Mutating an antibody Fv against a VRR-NUC domain-containing protein

Target sequence: MREQQIQNDIRVAVSQDHCRIFRANVGKVMMKNGRWFDTGFPPGYPDLHGYKISNGKMFYIEVKTPTGRPRPDQIQFHNQLMCDGIIHGIARSPEDALKIIDEELVGYGFK

Starting Fv, with VH and VL each numbered sequentially: VH: EVQLQQSGPELVKPGASVKVSCKASGYTFEYDIIYWVKQNHGESLEWIAYIKPRTGNTFYNQKFQGKATVTLDKSSSTAFMHLNSLTSEDSAVYYCARGLLGLRFWGQGTLVTVSA VL: QAVVTQESALTTSPGETVTLTCRSSTGAVDDLGYANWVQEKPDHLFSGLIGVSNNRFPGVPARFSGSLTGDKAVLTITGAQTEDEAIYFCALWHGQPIVFGGGTKLTVL

Folding the sequences together gives this model.
Amino acid sequence: MREQQIQNDIRVAVSQDHCRIFRANVGKVMMKNGRWFDTGFPPGYPDLHGYKISNGKMFYIEVKTPTGRPRPDQIQFHNQLMCDGIIHGIARSPEDALKIIDEELVGYGFK
Amino acid sequence: EVQLQQSGPELVKPGASVKVSCKASGYTFEYDIIYWVKQNHGESLEWIAYIKPRTGNTFYNQKFQGKATVTLDKSSSTAFMHLNSLTSEDSAVYYCARGLLGLRFWGQGTLVTVSA
Amino acid sequence: QAVVTQESALTTSPGETVTLTCRSSTGAVDDLGYANWVQEKPDHLFSGLIGVSNNRFPGVPARFSGSLTGDKAVLTITGAQTEDEAIYFCALWHGQPIVFGGGTKLTVL
Repeated sequence: MREQQIQNDIRVAVSQDHCRIFRANVGKVMMKNGRWFDTGFPPGYPDLHGYKISNGKMFYIEVKTPTGRPRPDQIQFHNQLMCDGIIHGIARSPEDALKIIDEELVGYGFK
Repeated sequence: EVQLQQSGPELVKPGASVKVSCKASGYTFEYDIIYWVKQNHGESLEWIAYIKPRTGNTFYNQKFQGKATVTLDKSSSTAFMHLNSLTSEDSAVYYCARGLLGLRFWGQGTLVTVSA
Repeated sequence: QAVVTQESALTTSPGETVTLTCRSSTGAVDDLGYANWVQEKPDHLFSGLIGVSNNRFPGVPARFSGSLTGDKAVLTITGAQTEDEAIYFCALWHGQPIVFGGGTKLTVL
């Protein structure tokens, strides 16, 4: 299964879990006027983020295929989230993402 | 294979209440969402509510807040929808449906008739 | 509140390709544009065909495909069969709540 399809499935499932969830564009993008715009997200920023409507808690979801591994910059971003106690993890399926969010797991799927 | 078995038809008077059941078999219950849907006489469909079996979280269509209450008995894999203060406008076929990424499996429907 | 619009009826023949459409009055939901397609056969026999706009559920024949084209959802039946005669509902998800279209009655002659 392609990573993009897994991302889309996660967005649907999480949206139905009383959450808001968004895809992050990392790096630079071309604007309509032809100028480059830096999105401002640091390297390793997770693919998806959002919040639980019930309590306002933020979450971050790194999406991988079943065999995909986090890059060093993604591991570095994860280490910061661990220090801050922020809900996050690697999701390889909608079920993974729902588990991370519903159980408020910190560092799921990183070792 | 998943099967959703709903309770039988109900014939009730205005002002009464009914409780519709939806029992799942042949499937794990954990990550699906269970939806309740009303089919009106003109065959239009309206979403009533859903419940998440894993968390017990519910969400209602605002039109049905106060009319419908959904619950779940995990031990029997049975979802319930309670409709109160029935009027003739509540006469319809009511369905349960379930799935993680959509409305994959449907019950056979429960006819509710409200007649004086 | 959103109104979801479908063709009321379509007629096709066995072997033909037919396209059903599903539009929202609001145009804004999620940036993915979600659709579910559900088939109703006689005596209230409902089954899901497509979730997440293009995700065909297991066991659904490959002739059914979903897509998001422009600002609308589309169900395509490639090589329609007589057993495909049914009512087809779409449901569009604008976060909360879920809104159904009025259904398309497909006749296969």

All structures and outcomes described here were computed by a predictive model, and none was measured.

With VH Tyr31 to Phe in CDR-H1 and VH Lys52 to Ser in CDR-H2, the binder was predicted to hold the target less firmly. The first mutation removed a hydroxyl, and the second a long, positively charged side chain. Neither this mutant nor the starting Fv could be placed reliably on the target, so no contact explained the loss. The starting Fv remained the running best.

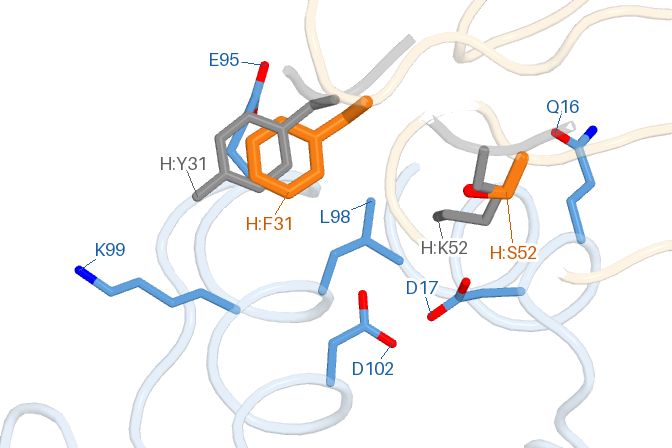
VH Tyr31 to Phe and Lys52 to Ser with target Gln16, Asp17, Glu95, Leu98, Lys99 and Asp102, showing old side chains in gray, new ones in orange and target residues in blue. In every panel, a dashed line is a polar contact in that particular model; some don't hold up in repeat predictions, and the text doesn't count them.

The predicted outcome of VH Lys52 to Ala with VL Asn54 to Arg was a loss of binding. A positive charge left CDR-H2 and another entered CDR-L2, but the binding position stayed uncertain. Neither mutation was kept.

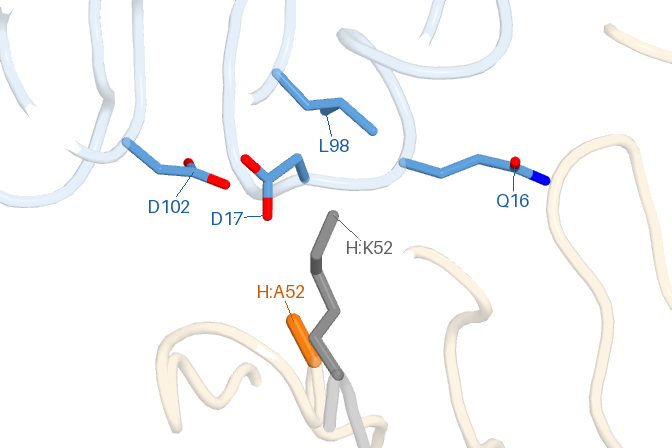
VH Lys52 to Ala with target Gln16, Asp17, Leu98 and Asp102.

Against the running best, VH Ile33 to His with VH Leu100 to Asn was predicted to give a poorer binder. Both replaced hydrophobic side chains with polar ones, in CDR-H1 and CDR-H3 respectively. Without a dependable model of the complex, the cause was unclear, and the pair was dropped.

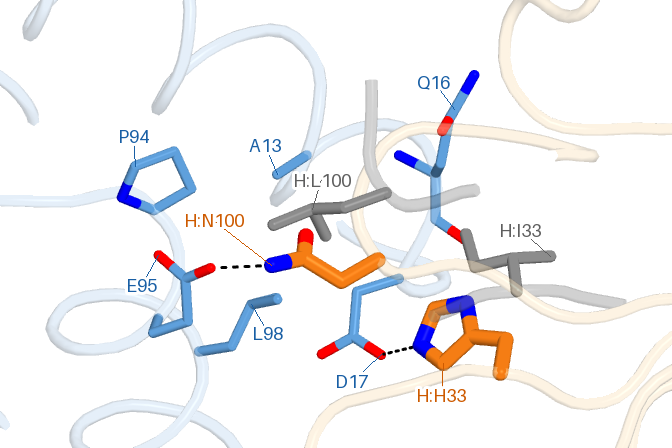
VH Ile33 to His and Leu100 to Asn with target Ala13, Gln16, Asp17, Pro94, Glu95 and Leu98.

With VH Tyr31 to Asp and VH Leu100 to Val, the modelled hold on the target weakened. An aromatic ring became a small acid and a leucine was shortened, reducing the nonpolar surface available for burial. There were still no trustworthy contacts, and both mutations were discarded.

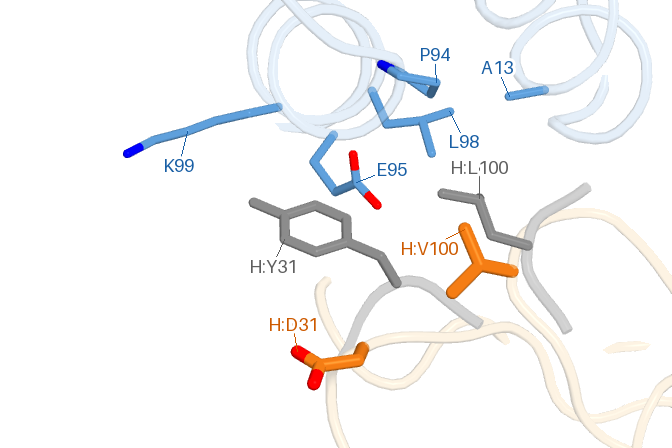
VH Tyr31 to Asp and Leu100 to Val with target Ala13, Pro94, Glu95, Leu98 and Lys99.

The computed outcome of VL Asn55 to Arg was weaker binding. The added charge in CDR-L2 did not settle the Fv into a definite position, and no contact accounted for the result. The starting sequence was retained.

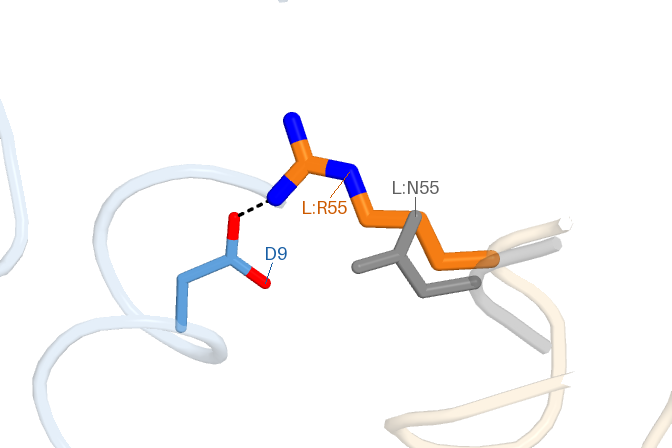
VL Asn55 to Arg with target Asp9.

Against the running best, VH Tyr31 to Phe with VH Ile33 to Leu was predicted to give a better binder. A defined complex now emerged. VH Phe31 lay against Glu95, Leu98 and Lys99 on a target helix, where a leucine and the aliphatic stems of two charged residues offered a surface suited to a ring. VH Leu33 grazed target Gln16 and Asp17, where another helix gave way to a loop. Phe31 had been present in the first mutant, so it did not guarantee a gain, and credit could not be divided within the pair. This mutant became the running best.

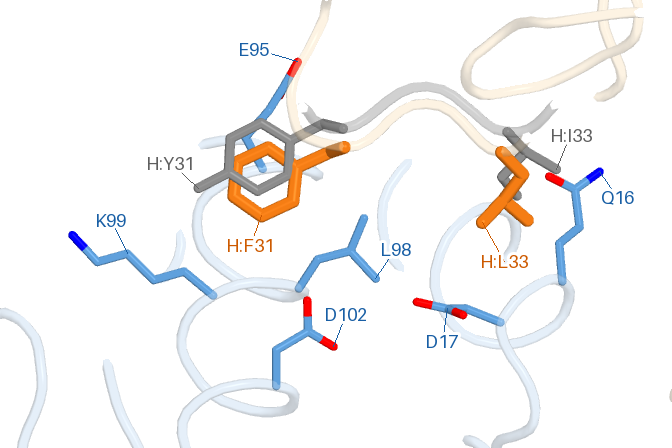
VH Tyr31 to Phe and Ile33 to Leu with target Gln16, Asp17, Glu95, Leu98, Lys99 and Asp102.

With VH Phe31 to Arg and VH Tyr35 to Arg, both in CDR-H1, the binder was expected to hold the target less firmly. Arg31 formed a salt bridge with target Glu95 but gave up the ring's contacts with Leu98 and Lys99. Arg35 hydrogen-bonded to the backbone of target Gln16, which the tyrosine had only brushed. Elsewhere, VH Leu101 lost its packing against target Ala13, and VL Ser53 its hydrogen bond to target Asp9. The new polar bonds apparently could not repay these losses, and neither arginine was kept.

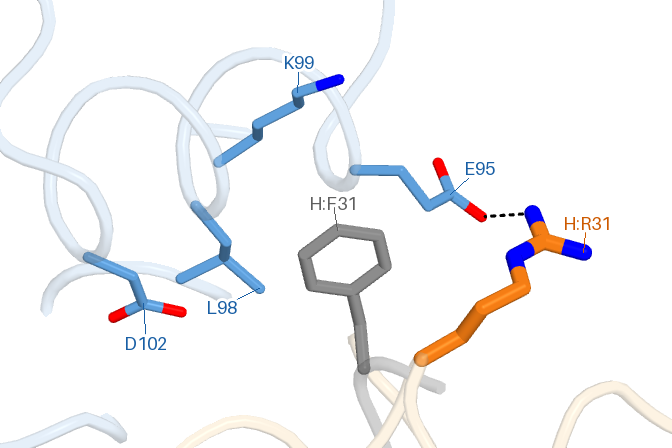
VH Phe31 to Arg with target Glu95, Leu98, Lys99 and Asp102.

The predicted outcome of VL Asn55 to Arg, now made alongside VH Phe31 and Leu33, was a gain in binding. The asparagine had made only slight contact with target Gln5, whereas the longer, positive arginine formed a salt bridge with target Asp9. VL Ser53 lost its hydrogen bond to that aspartate, but the exchange appeared favorable. The same mutation had fared worse in the starting Fv, suggesting that it helped only once the rest of the binder positioned it near its partner. Arg55 joined the running best.

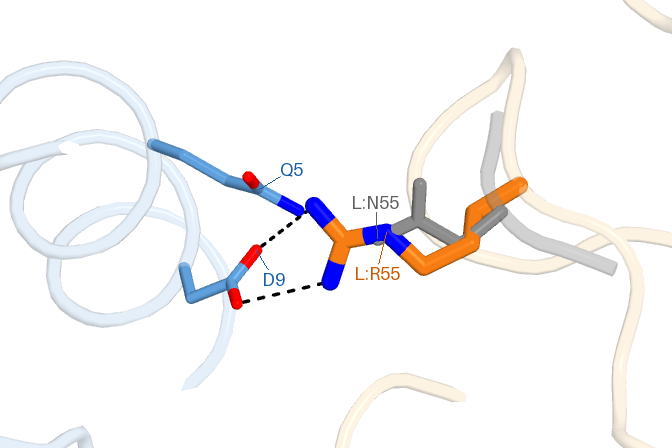
VL Asn55 to Arg with target Gln5 and Asp9.

Against the running best, VH Tyr50 to Leu with VL Asp31 to Phe was predicted to weaken binding. In CDR-H2, Tyr50 had hydrogen-bonded to target Asp17 and the backbone of His18. Leucine could make neither bond and merely skimmed target Gln16. In CDR-L1, the phenylalanine rested against target Asn8, Arg11 and Val12, where the aspartate had only lightly met Arg11. That added packing probably failed to offset the lost bonds to the target loop. Both mutations were dropped.

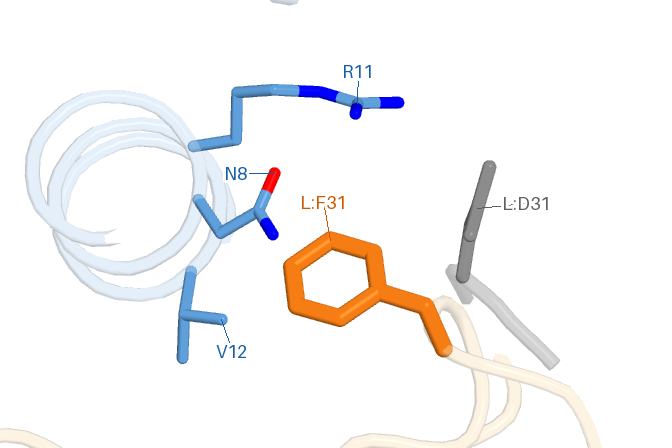
VL Asp31 to Phe with target Asn8, Arg11 and Val12, the old binder superimposed on the new pose.

With VH Arg54 to Tyr and VL Asp30 to Thr, the binder's predicted hold on the target loosened. In CDR-H2, Arg54 had formed salt bridges with target Asp102 and Glu103. Tyrosine lay against both acids and hydrogen-bonded to Glu103, trading charge pairing for ring contact. VL position 30, in CDR-L1, had no consistent target contact before or after, though an indirect effect was possible. The loss could not be assigned to either mutation, and the running best stood.

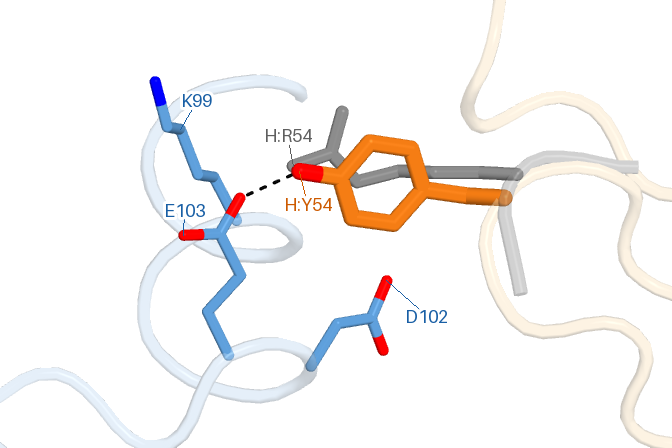
VH Arg54 to Tyr with target Lys99, Asp102 and Glu103.

The computed outcome of VL Leu32 to His with VL Gly95 to Tyr was no real change in binding. Position 32, in CDR-L1, engaged the target with neither side chain. In CDR-L3, Gly95 had just reached Arg20 on a target strand, while Tyr95 leaned against it and added a backbone hydrogen bond. These extra contacts brought no evident benefit, and the pair was not carried forward.

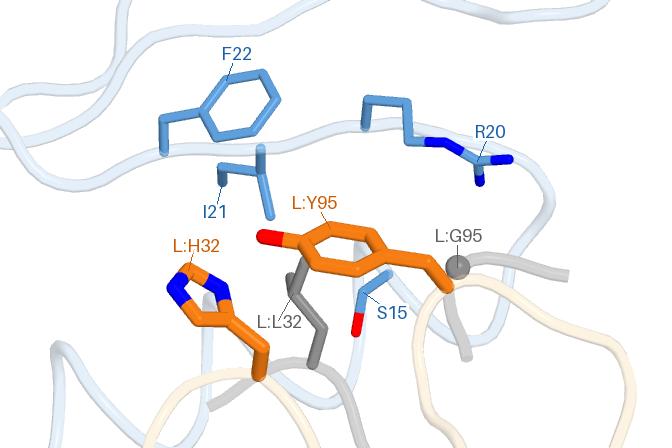
VL Leu32 to His and Gly95 to Tyr with target Ser15, Arg20, Ile21 and Phe22.

Against the running best, VH Tyr50 to Phe with VH Leu100 to Ile was predicted to give a much poorer binder. The complex could no longer be modelled reliably. Phenylalanine lacked the hydroxyl with which Tyr50 could bond to the target's Asp17 and His18 loop. Leu100 had sat lightly against target Ala13, Pro94, Glu95 and Leu98, spanning two helices, and isoleucine's branch close to the backbone may have fitted badly there. Either seemingly conservative mutation could have been responsible, and both were discarded.

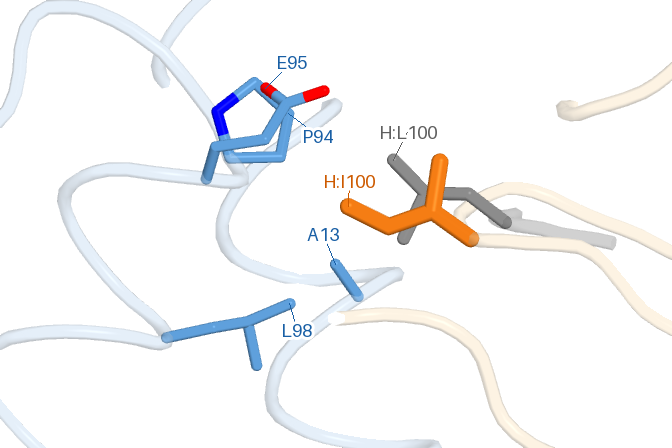
VH Leu100 to Ile with target Ala13, Pro94, Glu95 and Leu98.

With VH Leu100 to Val and VL Leu32 to Tyr, the binder was predicted to hold the target far less firmly. Valine lost the leucine's light contacts with both helices and only grazed target Gln16. VL Tyr32 gained a slight contact with target Arg11, where the leucine had none. Every mutant replacing VH Leu100 had now fared worse, suggesting that its length and shape mattered, although each carried a second mutation. The running best was unchanged.

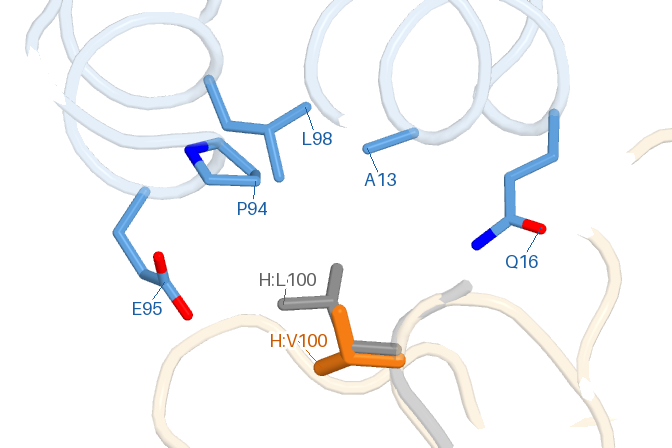
VH Leu100 to Val with target Ala13, Gln16, Pro94, Glu95 and Leu98.

The predicted outcome of VH Phe29 to Asn with VH Arg54 to Tyr was a gain in binding. In CDR-H1, Phe29 had made no lasting target contact, but the asparagine's amide hydrogen-bonded to target Glu95. Tyr54 again replaced the salt bridges to target Asp102 and Glu103 with packing and a hydrogen bond to Glu103. VH Tyr50 lost its bond to the backbone of target His18. Since Tyr54 had made the same contacts in a weaker mutant, Asn29 was a plausible source of the gain, but it was never tried alone. Both entered the running best.

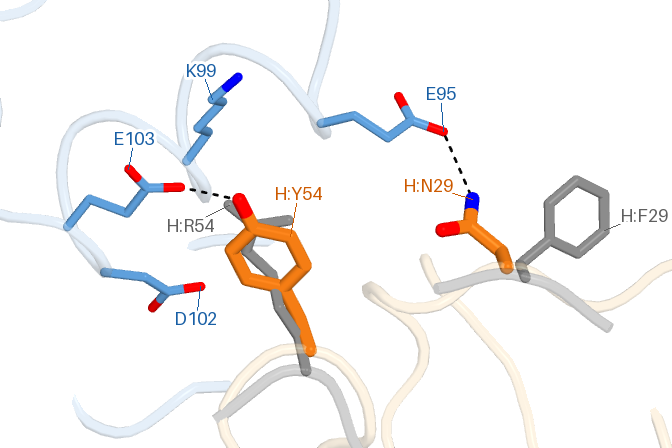
VH Phe29 to Asn and Arg54 to Tyr with target Glu95, Lys99, Asp102 and Glu103.

Against the running best, VH Phe31 to Tyr with VL Trp93 to Thr was predicted to give a poorer binder. Tyr31 covered target Glu95, Leu98 and Lys99 as phenylalanine had, and Thr93 in CDR-L3 still met target Gln16. The unchanged partners did not explain the loss. Threonine may have buried less surface than tryptophan, or the tyrosine hydroxyl may have been poorly accommodated. Neither mutation was kept.

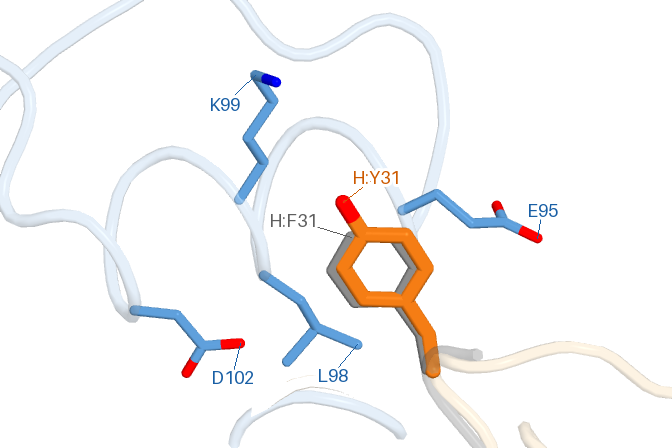
VH Phe31 to Tyr with target Glu95, Leu98, Lys99 and Asp102.

The best design overall carried VH Phe29 to Asn, Tyr31 to Phe, Ile33 to Leu and Arg54 to Tyr, together with VL Asn55 to Arg. It was predicted to bind far better than the starting Fv, with moderate confidence in the modelled interface.

Final sequence: VH: EVQLQQSGPELVKPGASVKVSCKASGYTNEFDLIYWVKQNHGESLEWIAYIKPYTGNTFYNQKFQGKATVTLDKSSSTAFMHLNSLTSEDSAVYYCARGLLGLRFWGQGTLVTVSA VL: QAVVTQESALTTSPGETVTLTCRSSTGAVDDLGYANWVQEKPDHLFSGLIGVSNRRFPGVPARFSGSLTGDKAVLTITGAQTEDEAIYFCALWHGQPIVFGGGTKLTVL

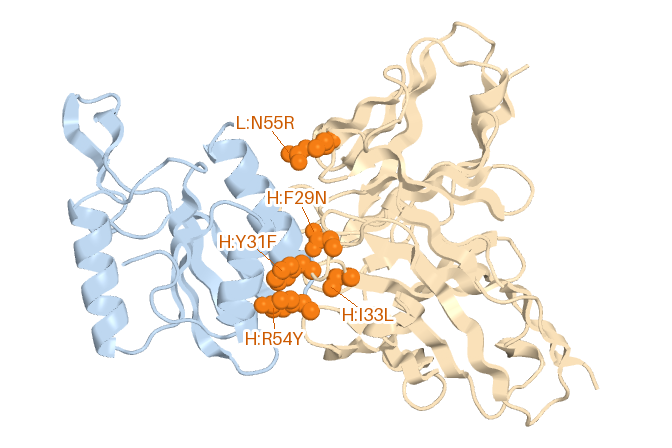
The final complex, with the target in pale blue, the binder in pale orange and side chains that differ from the start as orange spheres.

The predictions favored a binder that spanned two target helices and the loop following the first. On the helix running through target Pro94 to Glu103, they favored a nonpolar ring at VH 31 over Glu95, Leu98 and Lys99, a hydrogen-bonding amide at VH 29 for Glu95, and leucine at VH 100 against Pro94. VH Tyr54 and Thr55 covered the acidic end, although tyrosine was never shown to beat arginine on its own. At the loop, target Asp17 took a hydrogen bond from VH Tyr50 and a salt bridge from VH Lys52, which also paired with target Asp102. VH Leu33 and Phe59 supplied the surrounding packing.

On the first helix, the favored design matched charges, with VL Arg55 at target Asp9 and VL Asp31 at target Arg11. Between them, VH Leu101, VL Val52 and VL Tyr34 covered target Val12 with nonpolar surface. VL Tyr34 also bonded to target Ser15, while VL Trp93 and Gln96 held target Gln16. Of the retained mutations, only VL Arg55 was tested alone, and its benefit depended on the background. With the caution that the other evidence came from paired mutations, the predictions argued against charge at VH 31, losing the hydroxyl at VH 50 or the lysine at VH 52, shortening or rebranching VH Leu100, and shrinking VL Trp93.